Design review: a minibinder against Spiroplasma PadR

The target is a PadR family transcriptional regulator from Spiroplasma, possibly a single domain of it: MDVQLKKGVIELVILKMLNKQDMYGYEINNQINTRLEINKSTVYAILQKLIINNYCEIFIGELSDGPIRKYYRLTEKGKAYLENLEGEWKKFMHKVQDLLKCDY

The starting design is a 66-residue minibinder: PSPEEILEEFERLLENGNYDEGIEAIIETASKEEVAELADAVEDPKYKRIFETLIEFKEDMFEDEE

Folding the sequences together gives this model.
């Protein structure tokens, strides 16, 4: 599998998760690691890129009843980036599905 | 590896367009203390911000192992 393609999907997943709710870092890693078998270093490398590009930011506090920890949330720029990225992935997947349905 | 060697490796990877690979390498090979030393020693605000963020990740990874 192409590593760059795989990282693009993981980036989309992280953005979608954070758009749904703010999350602690270990929660993001747990959900991705257990479902997609992606190591923690790759997940954090993607998070680092999102933070440096100002798509995501770190806040200190507590979510609900959790301990005081650092959590991640999307910026307005990050929400716009997600919208564009998701649209591009949907178009790509539609093209792939069309090709897979072709019988020759 | 010394903090200087870690920084040189990271800069080399960046120059070749390998940002993700450079971050992964630091996460996998440097201790939290080594990253903290880099964050304190580096003067460039861009690199300082990068290394400070990696300290946060190291704390998350350490807690997750328990």
């Amino acid at each position: 599998m192409d590593v760059q393609l795989k990282k693009g999907v993981i980036e989309l997943v992280i953005l979608k998760m954070l758009n749904k709710q703010d999350m602690y870092g270990y929660e993001i890693n747990n959900q991705i690691n257990t479902r997609l078998e992606i190591n923690k270093s790759t997940v954090y490398a993607i998070l680092q890129k999102l933070i440096i590009n100002n798509y995501c930011e770190i806040f200190i506090g507590e979510l609900s009843d959790g301990p005081i920890r650092k959590y991640y949330r999307l910026t307005e720029k990050g929400k716009a980036y997600l919208e564009n990225l998701e649209g591009e992935w949907k178009k790509f997947m539609h093209k792939v599905q069309d090709l897979l349905k072709c019988d020759y | 590896p010394s903090p200087e060697e870690i920084l040189e490796e990271f800069e080399r990877l960046l120059e070749n367009g390998n940002y993700d690979e450079g971050i992964e390498a630091i996460i996998e090979t440097a201790s939290k203390e080594e990253v903290a030393e880099l964050a304190d020693a580096v003067e460039d605000p861009k690199y300082k911000r990068i290394f400070e963020t990696l300290i946060e990740f190291k704390e998350d990874m350490f807690e997750d192992e328990e």

The site is largely helical and centres on target residues K40 to I52. From binder helix 2, Y19, I23 and I27 lie along this stretch, while D20 and E24 form salt bridges with target K49 and K7. Binder helix 4 runs from target I52 and N54, past Y44, to Y26, with its acidic side chains facing the target's strand residues R69, K70 and Y72. Every structure and outcome here is computed, not measured.

1. It would seem from the prediction that Y19K/A36Q leaves affinity for the target lower than in the starting design. Binder Y19 rests against target Q48 and K49, whereas A36, in binder helix 3, has no lasting contact. The variant cannot be placed reliably on the target. Trading an aromatic ring for a positive charge beside target K49 is a plausible cause, though the two replacements are not separated.

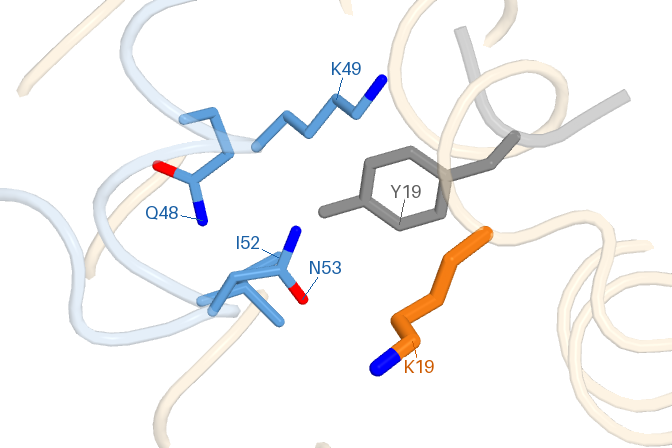
Binder Y19K beside target Q48, K49 and I52, with the old side chain gray, the new one orange and target residues blue. The close-ups each come from a single predicted structure, whose polar contacts are dashed; only those that persist from model to model count as bonds in the text.

2. The predicted effect of M61A on binding, judged against the running best, is a reduction. Binder M61 leans on target Y44, and with alanine there the model finds no convincing pose. A methyl group is probably too short to cover the ring as the flexible methionine does.

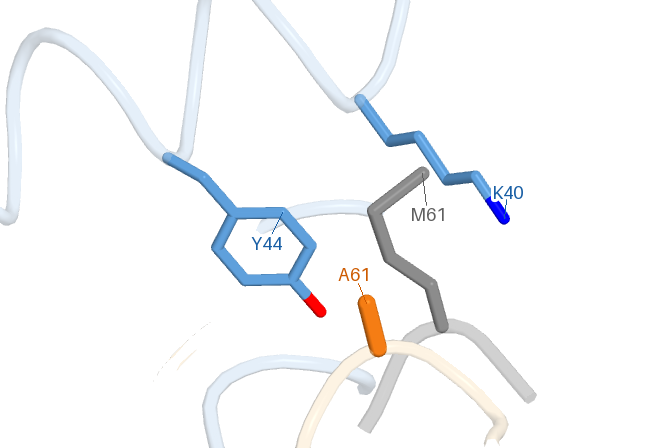
Binder M61A with target K40 and Y44.

3. Against the target, the I23A variant is predicted to perform worse than the running best. Binder I23 sits against target A45 and Q48, and the variant's placement is uncertain. The small target alanine likely leaves room that needs a bulky hydrophobic partner.

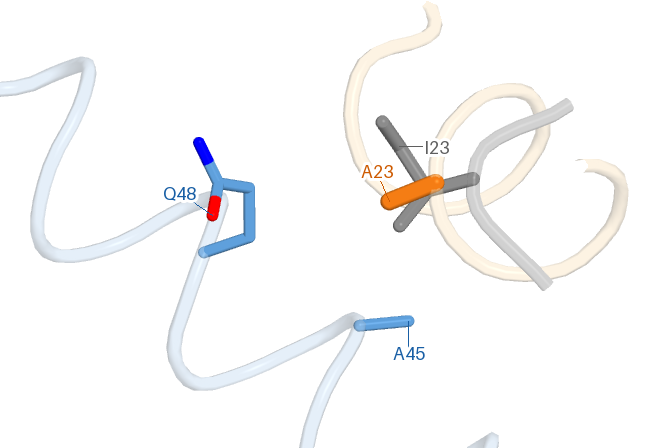
Binder I23A with target A45 and Q48.

4. Given E24G/L54V, the variant is expected to fall short of the running best in binding the target. Binder E24 pairs with target K7 and hydrogen-bonds to T42, while binder L54 only grazes target Q48. No dependable complex emerges. Glycine cannot make those polar contacts and may loosen helix 2, but the valine could also contribute.

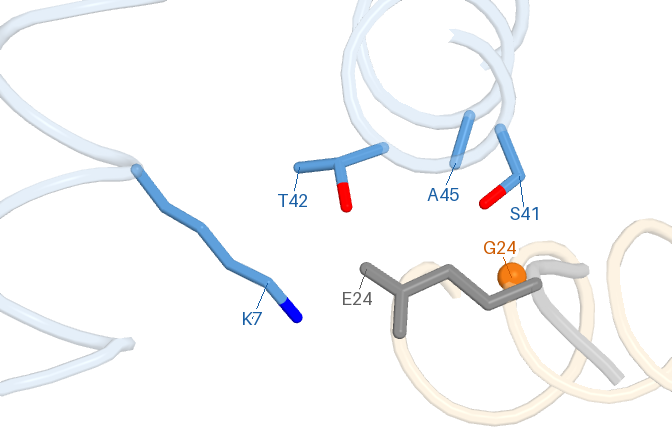
Binder E24G with target K7, S41 and T42.

5. It would seem that R49A/I50L leaves predicted affinity lower. Binder R49 hydrogen-bonds to target N54 and the backbone of target I51, and both it and binder I50 touch target I52. The variant has no trustworthy pose. Losing the arginine's hydrogen bonds may release this end of the interface, although the leucine's different branching is not tested separately.

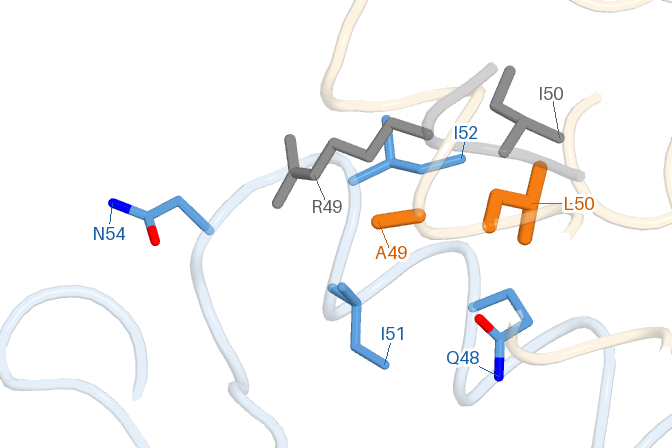
Binder R49A/I50L with target I51, I52 and N54.

6. The computed effect of Y19K/I23G on binding is a reduction. Together, the original side chains cover target A45, Q48 and K49, and without them the docking is unresolved. As in designs 1 and 3, removing nonpolar bulk from helix 2 appears costly.

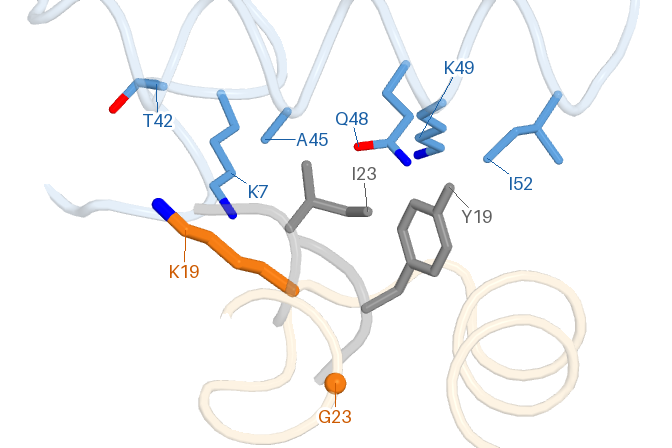
Binder Y19K/I23G with target A45, Q48 and K49.

7. Against the target, the A41L variant is modelled to perform on par with the running best. Neither side chain at this position in binder helix 3 keeps contact with the target, which likely explains the tie. A hydrogen bond appears between binder E21 and target Q4 without evident benefit. The starting design remains the running best.

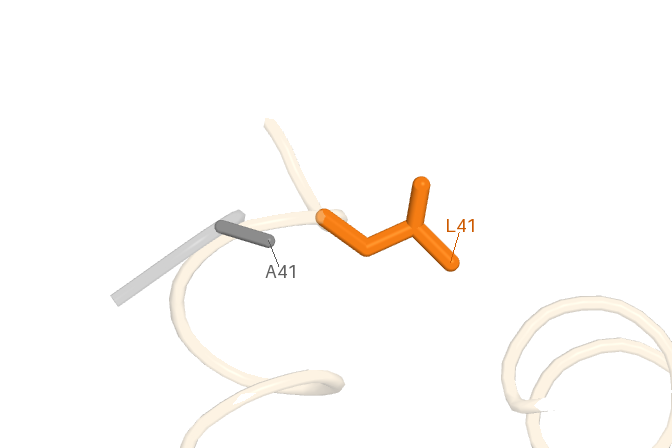
Binder A41L, with no target residue near enough to draw.

8. Given E28K/R49K, the variant is expected to fall short of the running best. Binder E28 hydrogen-bonds to target S41, and binder R49 to target I51 and N54. With two lysines, the model settles on no clear arrangement. One reverses a charge and the other lacks arginine's spread of hydrogen-bond donors, so either could be responsible.

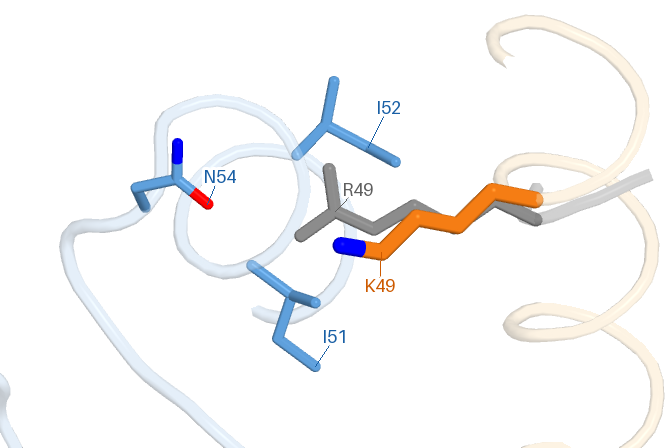
Binder R49K with target I51, I52 and N54.

9. It would seem that D20I leaves predicted affinity higher. Binder D20 makes a salt bridge with target K49, whereas I20 nestles among target K7, A45, I46 and K49. Although lysines flank this patch, their hydrocarbon stems and the two nonpolar residues apparently suit a hydrophobic partner better than a charge. Binder E21 also gains a salt bridge to target K7 and a hydrogen bond to Q4, though the latter brings no evident benefit in design 7. D20I is carried forward.

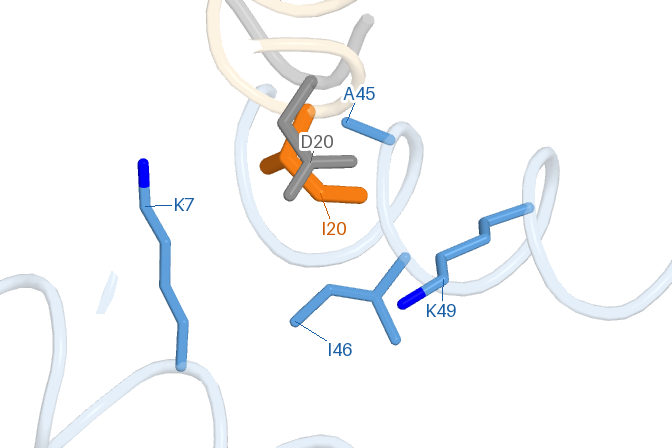
Binder D20I with target K7, A45, I46 and K49.

10. The predicted effect of D64L/E65N, judged against the new running best, is a reduction in binding. Binder D64 touches target Y26 and hydrogen-bonds to Y44, while binder E65 has no persistent partner. The variant cannot be positioned with confidence. The loss of that hydrogen bond, or of two negative charges near a basic surface, may matter, but the contacts do not settle the cause.

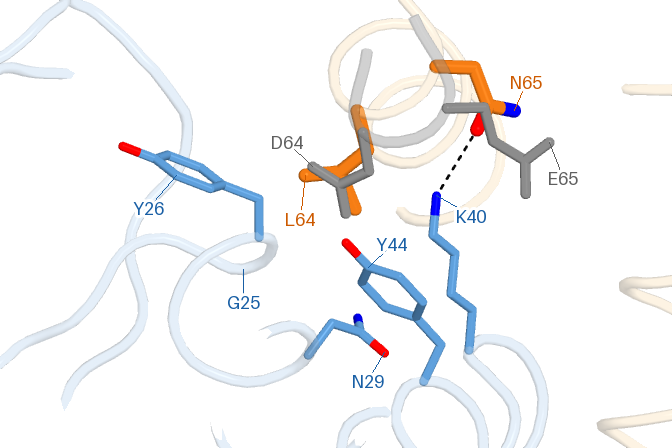
Binder D64L/E65N with target Y26, K40 and Y44.

11. Against the target, the E56I/F57L variant is predicted to perform far better than the running best. At binder position 56, a salt bridge with target K70 gives way to nonpolar contact with the same lysine. Binder L57 keeps the phenylalanine's contacts with target Y44, Q48, I51 and Y72, but not L47. Elsewhere, binder I50 gains a backbone hydrogen bond to target Q48, and binder T53 and D60 pick up contacts with target I51 and K70, respectively. Helix 4 may therefore seat more snugly, though neither replacement can be credited alone. Both join D20I in the running best.

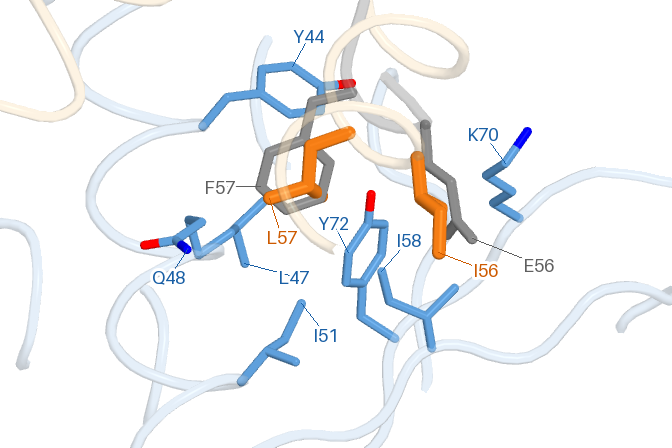
Binder E56I/F57L with target Y44, Q48, I51, K70 and Y72.

12. Given E28F/L57T, the variant is expected to fall far short of the running best. Binder F28 still touches target S41 but loses the glutamate's hydrogen bond. Binder T57 hydrogen-bonds to target Q48 and gives up the leucine's packing with Y44, Q48, I51 and Y72. Binder I27 also parts from target S41 and Y44, and binder Y19 loses a hydrogen bond to target Q48. New contacts from binder E24, T53 and L54 apparently cannot offset the weaker hydrophobic packing, though both replacements may share in the loss.

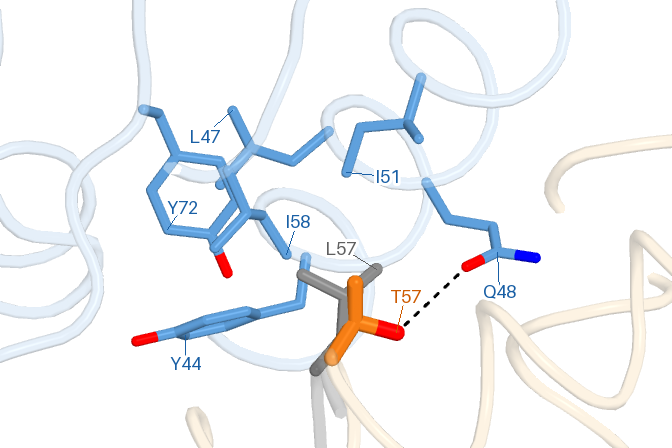
Binder L57T with target Y44, Q48, I51 and Y72.

13. It would seem that I23A, now made in the current running best, leaves predicted affinity lower. This time the variant has a readable pose: binder A23 keeps contact with target A45 but no longer reaches Q48, and binder I20 loses touch with target A45. Binder T53 and L54 gain contact with target Q48 without making up the difference. Together with design 3, this suggests that the isoleucine's bulk matters in either background.

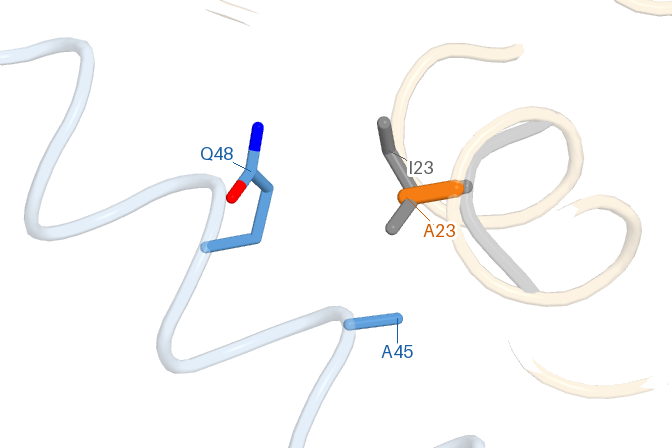
Binder I23A with target A45 and Q48.

14. The computed effect of R49W on binding is a large reduction. In the running best, binder R49 lies against target I52 and hydrogen-bonds to target N54 and the backbones of I51 and I52. The tryptophan variant yields no reliable complex. This design isolates position 49, and suggests that a rigid ring with a single donor cannot stand in for arginine at the end of the target helix.

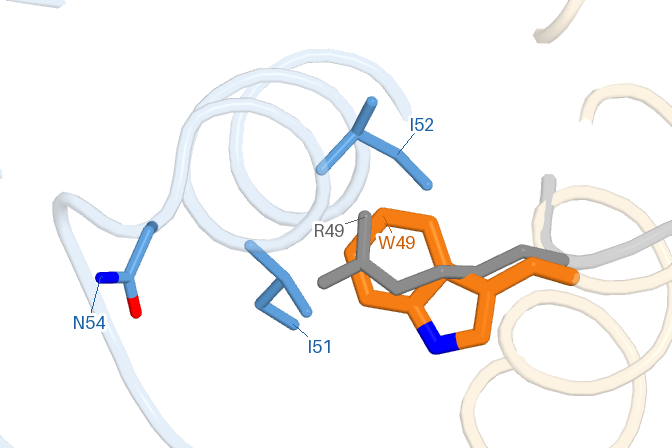
Binder R49W with target I51, I52 and N54.

15. Against the target, the E24Y/R49F variant is predicted to perform far worse than the running best. Its binding mode is unresolved. Tyrosine cannot reproduce the salt bridge from binder E24 to target K7, and the phenylalanine side chain offers no hydrogen bonds to target I51, I52 or N54. Aromatic bulk seems a poor exchange for these polar contacts.

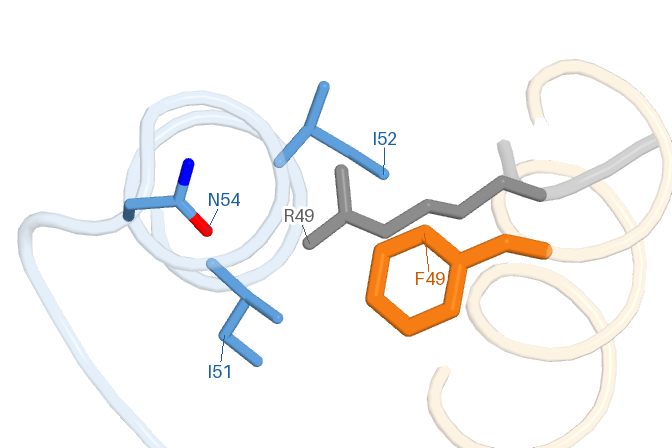
Binder R49F, with the variant overlaid on the earlier design's pose, beside target I51, I52 and N54.

16. Given E24D/R49M, the variant is expected to fall far short of the running best. The shorter binder D24 hydrogen-bonds to target S41 and T42 but loses the salt bridge to K7. Binder M49 keeps contact with target I52 but none of the arginine's hydrogen bonds, while binder T53 gains contact with target Q48. Preserving only the charge at one position and the packing at the other appears insufficient, although their shares in the loss are unknown.

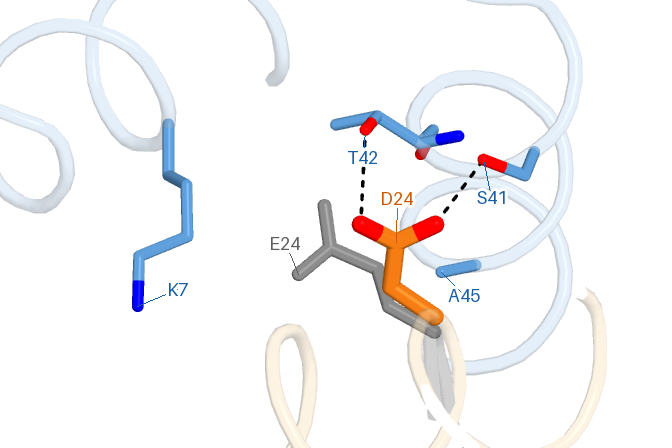
Binder E24D with target K7, S41 and T42.

17. It would seem that L54T/D64M leaves predicted affinity higher. Where binder L54 merely brushes target Q48, T54 hydrogen-bonds to it. Binder M64 stays against target Y26 but gives up the aspartate's hydrogen bonds to that residue's backbone and to target Y44. Binder L57 loses contact with target I51, and binder D60 loses its hydrogen bond to target Y44 and its packing with Y72. The new hydrogen bond, or methionine's fit against an aromatic ring, may outweigh these losses, but the contacts alone do not explain the gain. Both replacements are kept.

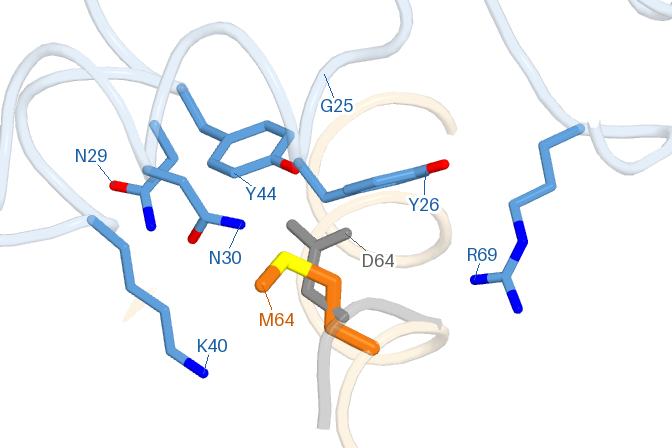
Binder D64M with target G25, Y26 and Y44.

The best design overall is design 17, which carries D20I/L54T/E56I/F57L/D64M. It has a confidently modelled interface and is predicted to bind far better than the start. Its sequence is: PSPEEILEEFERLLENGNYIEGIEAIIETASKEEVAELADAVEDPKYKRIFETTIILKEDMFEMEE

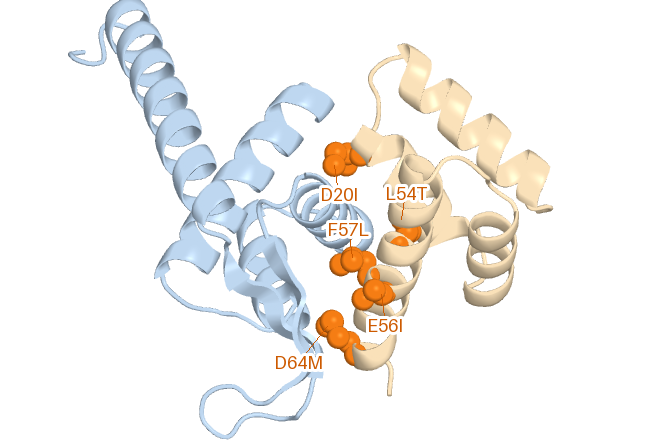
The final complex, with the target pale blue, the binder pale orange and side chains that differ from the start as orange spheres.

For this target, the predictions favor aliphatic packing along both contact helices, framed by long polar side chains. On binder helix 2, they favor isoleucine at 20 for the patch between target K7 and K49, and isoleucine at 23 over target A45 and Q48. On helix 4, they favor arginine at 49 for target I51, I52 and N54, and methionine at 61 against target Y44. Each of these has support from a replacement made alone.

Paired replacements give less certain support to binder Y19, E24 and E28, and to T54 facing target Q48, I56 along target K70, L57 near target Y72 and M64 on target Y26. The predictions argue against shrinking binder positions 23 or 61 or replacing R49, and more tentatively against shortening E24 or making position 57 small and polar. Added hydrophobicity is not favored everywhere: every design that introduces an aromatic at binder position 24, 28 or 49 fares far worse, and D64L/E65N also loses ground.